# Fitting a helical minibinder to the heme-degrading monooxygenase HmoA

The site on HmoA, a heme-degrading monooxygenase from Streptomycetaceae, posed a mixed chemical problem. Charged arginines lay beside aromatic rings and a stretch rich in alanine and proline, so a binder had to meet both charged and nonpolar surfaces within one small area.

The target sequence, possibly one domain of the protein: MVLEIAAMEIRAGAEDEFTAAYAEVRRSVLTHPGVHEIRLVRGVESTSRFMLLVEWEDVSTHEKFRQSEQFQTWRWTLAPYLAAPSQGEHYRDV

The starting 90-residue minibinder: GKEFKKLLKEFKKDFKKLKKKKGGNYDEKDKKALFNRYFDKNSDLELNYFNLLRMTSSSAIKSYLDSIKDKDEREMLELMIKINEDVKKQ

All structures and binding effects described here came from computation, not from experiment. The binder met the target with its helices 2 and 3. A script chose the swaps, and each trial was built on the current lead and compared with it.

## Helix 3 and the target's loops

Trial 1 made L47G + R54T. Binder Leu47 had rested against the target's Leu82, Ala83, Ala84 and Pro85, while binder Arg54 had touched target Arg11 despite their like charges. The design ranked far lower. Neither new residue held a steady contact, and binder Glu46 lost target Ala79. Stripping a nonpolar side chain from the loop was a plausible cost, though the two swaps could not be separated.

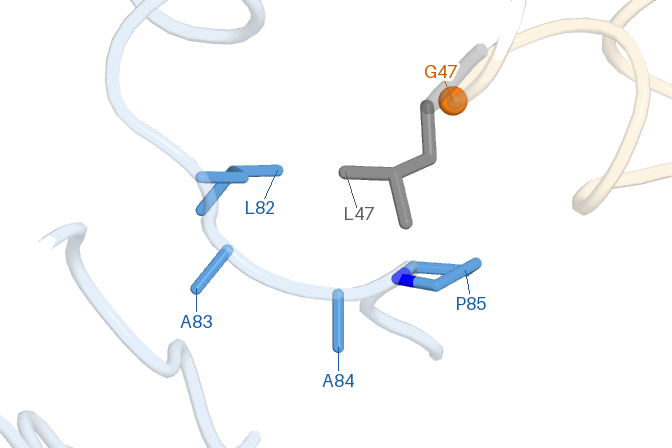
L47G beside target Leu82, Ala83, Ala84 and Pro85, with the old side chain in gray, the new one in orange and target residues in blue. Only one of the repeated predictions is pictured each time, with dashes for its possible hydrogen bonds; the text follows the consensus of the predictions, so the two can differ.

## The arginine pair

Trial 2, D40E, lengthened a binder aspartate that formed salt bridges with target Arg66 and Arg75. Predicted affinity rose, and this design became the current lead. Glu40 kept both bridges and also packed against Arg66, while binder Asn36 gained a hydrogen bond to the Arg66 backbone and contact with target Phe71. The extra methylene probably allowed a closer fit here.

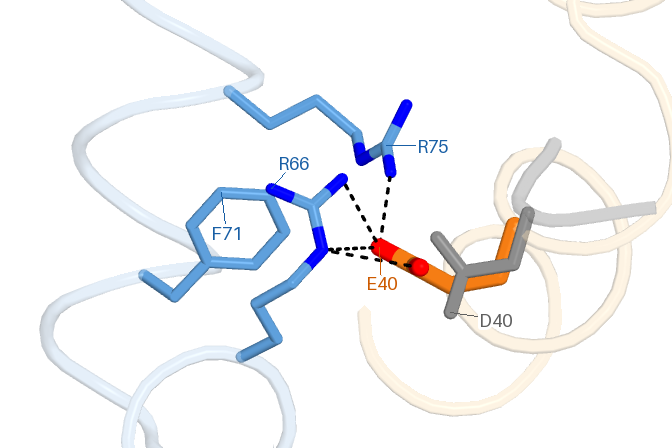
D40E with target Arg66, Phe71 and Arg75.

In trial 3, E40K reversed the charge of the binder glutamate bridging those arginines. The result ranked far worse. Lys40 touched target Arg66 and Phe71 and bonded to the Arg66 backbone, but both salt bridges vanished, and binder Asn36 shifted to target Trp76. A positive charge between two arginines was likely a poor match.

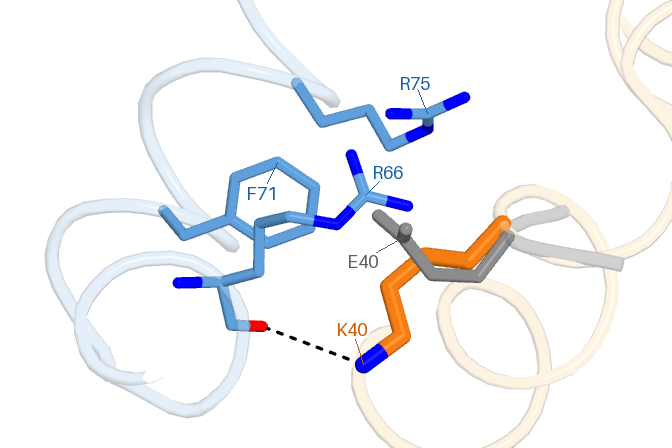
E40K with target Arg66, Phe71 and Arg75.

## The nonpolar face and its border

Trial 4 paired G23M + R54A. Binder Gly23 lay in a loop with no steady target contact, and binder Arg54 lay against target Arg11. By the model, this design was much less likely to bind. Neither replacement engaged the target. Arg54 may have been useful despite the repulsion, or the binder's loop may have needed glycine's flexibility.

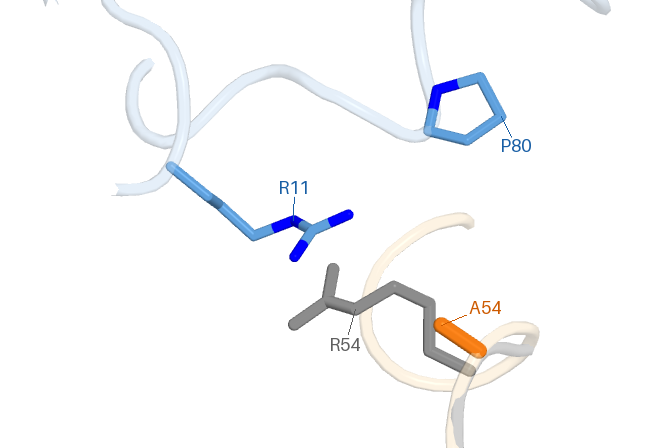
R54A with target Arg11 and Pro80.

Trial 5, F50Y, added a hydroxyl to the binder ring that sat on target Trp76, Ala79 and Pro80. Predicted affinity fell sharply. Tyr50 kept Ala79 and Pro80 but lost Trp76, and binder Asn36 let go of target Arg66 and Phe71. Although new backbone hydrogen bonds appeared elsewhere, the polar group apparently fitted badly on this nonpolar patch.

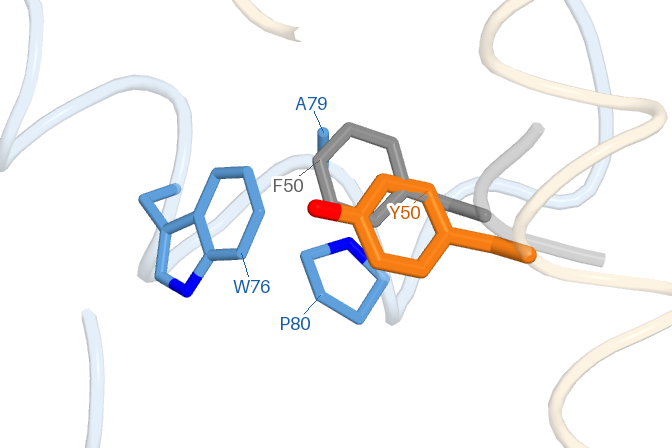
F50Y with target Trp76, Ala79 and Pro80.

Binder Phe39, which packed against target Arg75 and Trp76, was enlarged by F39W in trial 6. The design ranked far lower. Trp39 kept both partners and added a backbone hydrogen bond with Arg75, while binder Asn36 lost its bond to target Arg66. With more contacts gained than lost overall, the cause was unclear; the larger ring may have strained the fit.

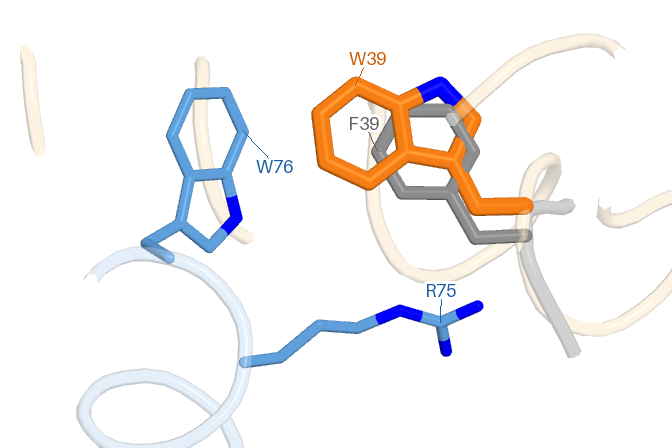
F39W with target Arg75 and Trp76.

## Helix 2 and the Leu82–Pro85 loop

Trial 7 made K32R, where the binder lysine lay along target Gln72 and Trp76. This ranked higher and became the current lead, now carrying Arg32 and Glu40. The partners stayed the same. Arginine's flat guanidinium group often stacks well on tryptophan, which could account for the gain.

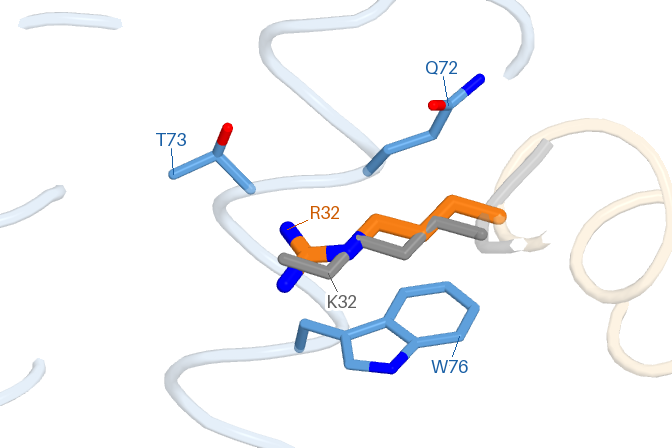
K32R with target Gln72, Thr73 and Trp76.

Trial 8 combined L47F + N84V. Binder Leu47 covered the target loop from Leu82 to Pro85, and binder Asn84, in helix 5, had no steady target contact. Predicted affinity dropped steeply. Phe47 touched the same loop residues and Val84 remained off the interface, so the contacts offered no explanation.

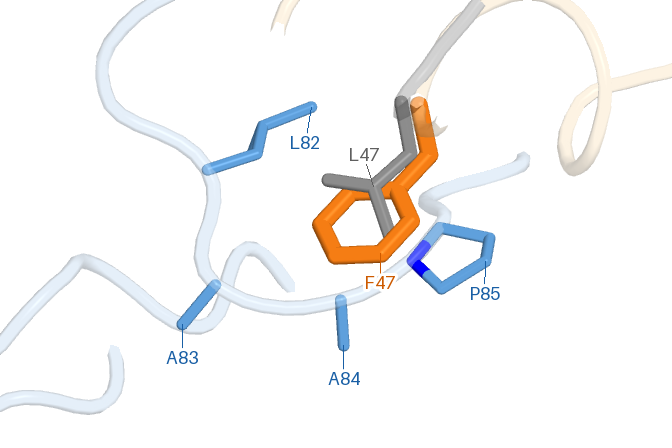
L47F with target Leu82, Ala83, Ala84 and Pro85.

In trial 9, N36S shortened a binder asparagine that touched target Phe71 and hydrogen-bonded to Arg75 and the Arg66 backbone. The design ranked worse. Ser36 bonded to target Gln72 and Trp76 instead. Serine was probably too short to span the partners that the amide had reached.

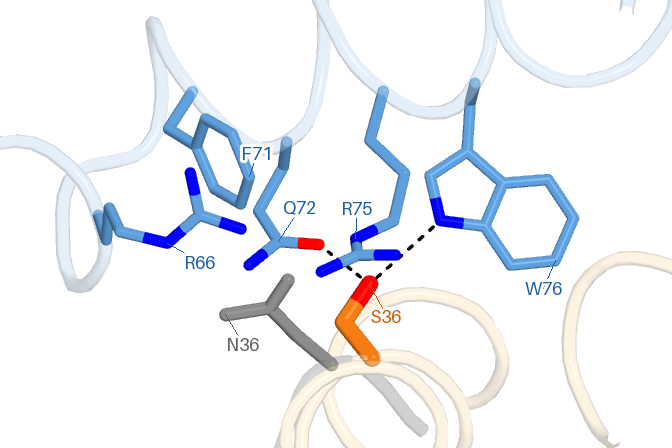
N36S with target Arg66, Phe71, Gln72, Arg75 and Trp76.

Trial 10 applied L47F alone to the binder leucine on the target's Leu82–Pro85 loop. It was less likely to bind, by the model. Phe47 again kept every partner, suggesting that leucine's shape suited the loop better than a rigid ring. The loss was smaller than in trial 8, implying that N84V had carried a cost of its own there.

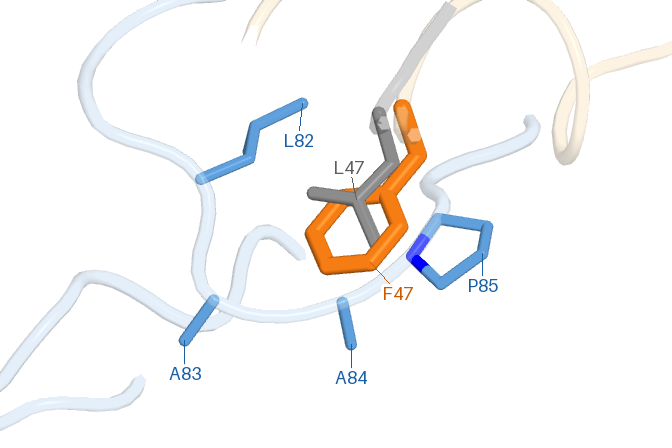
L47F as a single swap, with target Leu82, Ala83, Ala84 and Pro85.

## Around Trp76 and the arginines

Trial 11 made K19E + E40D. Binder Lys19, in helix 1, had no steady target contact, while binder Glu40 packed on target Arg66 and bridged it and Arg75. Predicted affinity fell. Asp40 kept the bridges but not the packing, and binder Asn36 traded target Arg66 and Phe71 for Trp76. This resembled trial 2 in reverse, although Glu19, still off the interface, could have contributed.

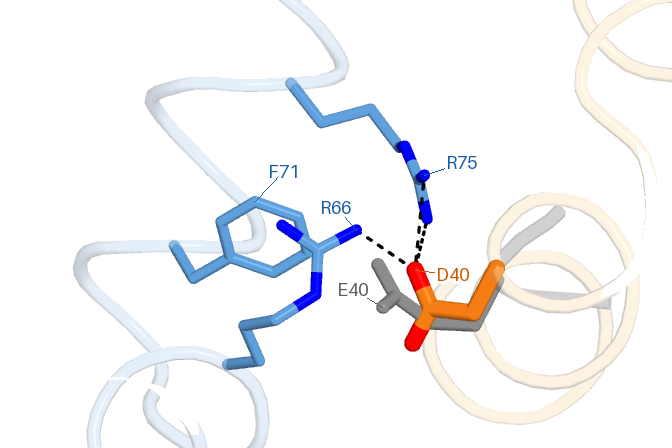
E40D with target Arg66, Phe71 and Arg75.

Trial 12, K31Y, replaced a binder lysine that only grazed target Trp76. The ranking was essentially unchanged, and the current lead stayed. Tyr31 found no steady partner, and binder Arg32 lost target Gln72. The lysine's faint contact seemed dispensable.

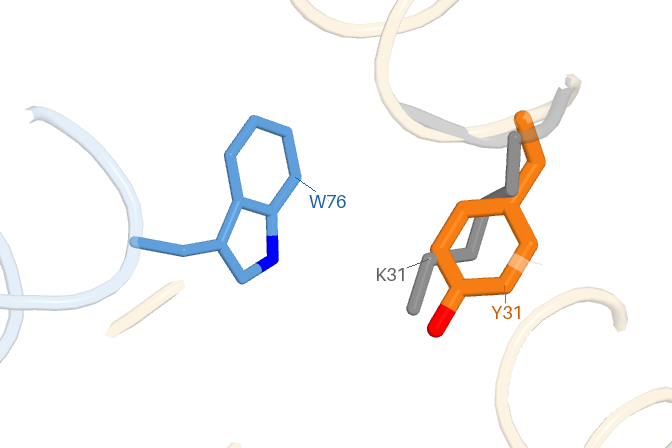
K31Y with target Trp76.

Trial 13 put K31R at the same binder position, on the fringe of target Trp76. This design ranked lower. Arg31 brushed the ring just as lightly as lysine had, leaving the decline unexplained.

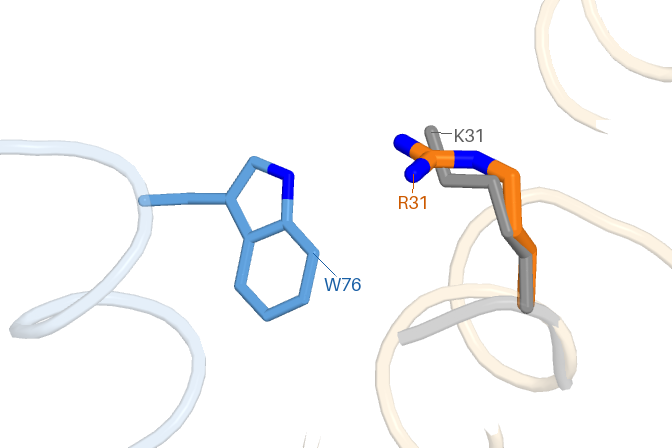
K31R with target Trp76.

Trial 14 joined N36S + Y49F. Binder Asn36 had engaged target Arg66, Phe71 and Arg75, and binder Tyr49 had only skimmed Trp76. The model made this pair less likely to bind. Ser36 bonded to target Gln72 and Arg75, Phe49 settled against Trp76, and binder Glu40 stopped packing on Arg66. Serine's short reach may again have mattered, as in trial 9.

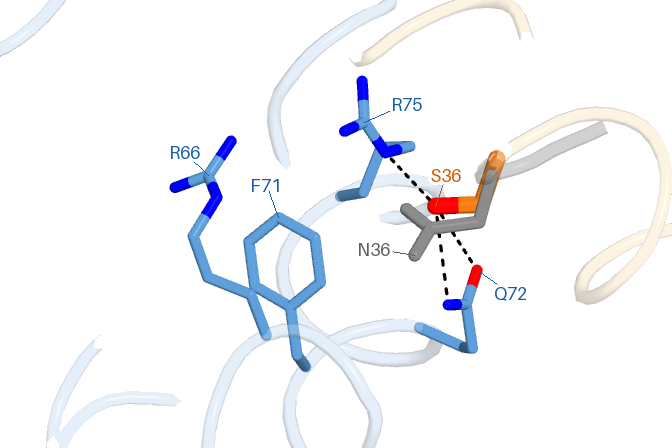
N36S with target Arg66, Phe71, Gln72 and Arg75.

In trial 15, E40Y + E46Y replaced two binder acids. Glu40 had bridged target Arg66 and Arg75, while Glu46 had bridged Arg75 and packed against it and Ala79. The design ranked far worse. The model could not place the binder reliably, so no new contacts could be read. Exchanging both countercharges for bulky neutral rings probably left the arginines without suitable partners.

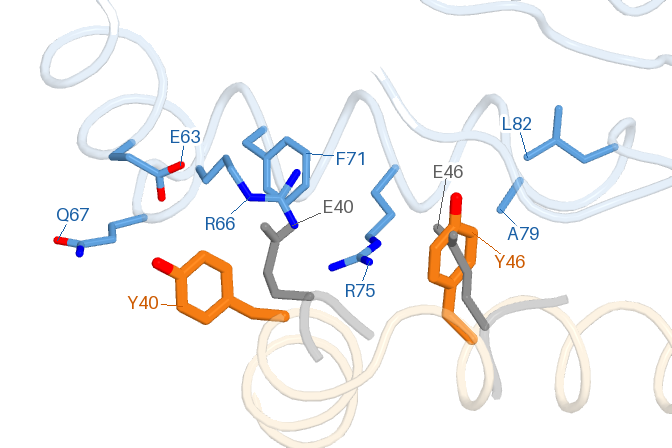
E40Y + E46Y with target Glu63, Arg66, Gln67, Phe71, Arg75, Ala79 and Leu82.

Trial 16 made Y49F alone, removing the hydroxyl from the binder tyrosine at the edge of target Trp76. Predicted affinity fell a long way. Phe49 packed on Trp76, but binder Phe39 lost that ring, Arg32 lost target Gln72, and Asn36 lost its bond to target Arg66. The hydroxyl may have helped hold the neighboring side chains in place. The milder loss in trial 14 suggested that these swaps did not simply add up.

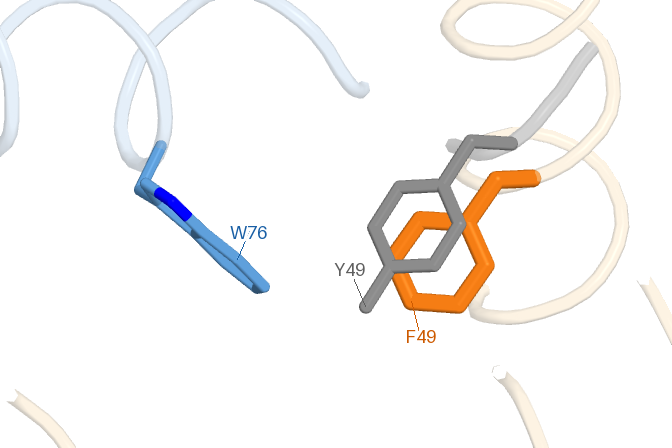
Y49F with target Trp76.

Trial 17 combined K31Y + E40D, changing the binder lysine that grazed target Trp76 and the glutamate that bridged target Arg66 and Arg75. The design ranked higher and became the current lead. Tyr31 had no steady contact, and Asp40 kept both salt bridges. Binder Lys29 gained a backbone hydrogen bond with target Gln72, and binder Asn36 gave up Arg66 while packing on Arg75 and Trp76. K31Y alone had been neutral and aspartate had fared worse in other settings, so the gain probably depended on the combination.

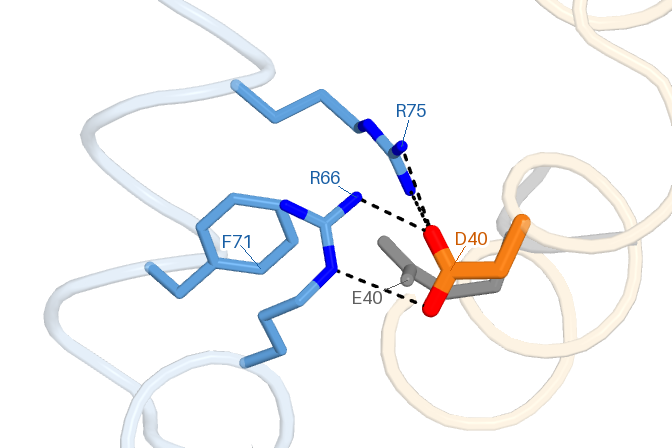
E40D with target Arg66, Phe71 and Arg75.

## The resulting interface

The design from trial 17 was the best overall, ranking far above the start with a confidently predicted interface. It differed from the start only by K31Y + K32R, since position 40 had returned to aspartate.

Its sequence: GKEFKKLLKEFKKDFKKLKKKKGGNYDEKDYRALFNRYFDKNSDLELNYFNLLRMTSSSAIKSYLDSIKDKDEREMLELMIKINEDVKKQ

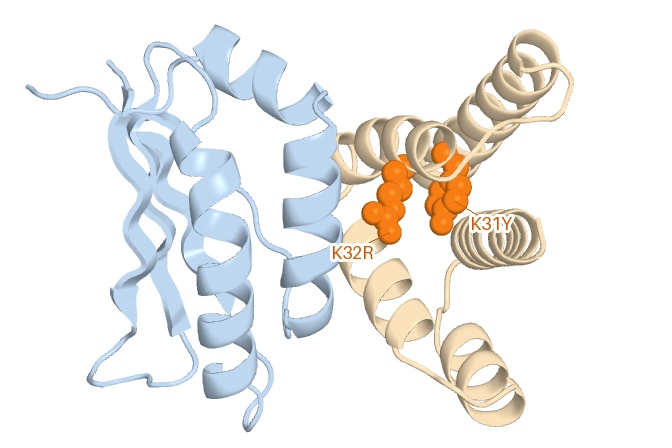
The whole final complex, with the target in pale blue, the binder in pale orange and the side chains that differ from the start as orange spheres.

The predictions favored acids facing the target's Arg66 and Arg75: aspartate or glutamate at binder position 40, depending on its neighbors, with Glu46 retained. Asparagine at binder position 36 supplied a hydrogen bond to Arg75. Around target Trp76, they favored binder Arg32, Phe39, Tyr49 and Phe50, the last also covering Ala79 and Pro80, while Leu47 suited the target's Leu82–Pro85 loop. Binder Phe35 on Trp76 and the salt bridge from binder Lys29 to target Glu69 persisted but were never varied. Binder Arg54 seemed worth keeping, though it was never changed alone, and Tyr31 helped only together with Asp40.

The changes to avoid, by the model, were a positive charge at binder position 40, loss of both acids, larger rings at 39 or 47, serine at 36, arginine at 31, and adding a hydroxyl at 50 or removing the one at 49. On this target, the predictions favored matched charge and a close fit over added bulk or extra contacts.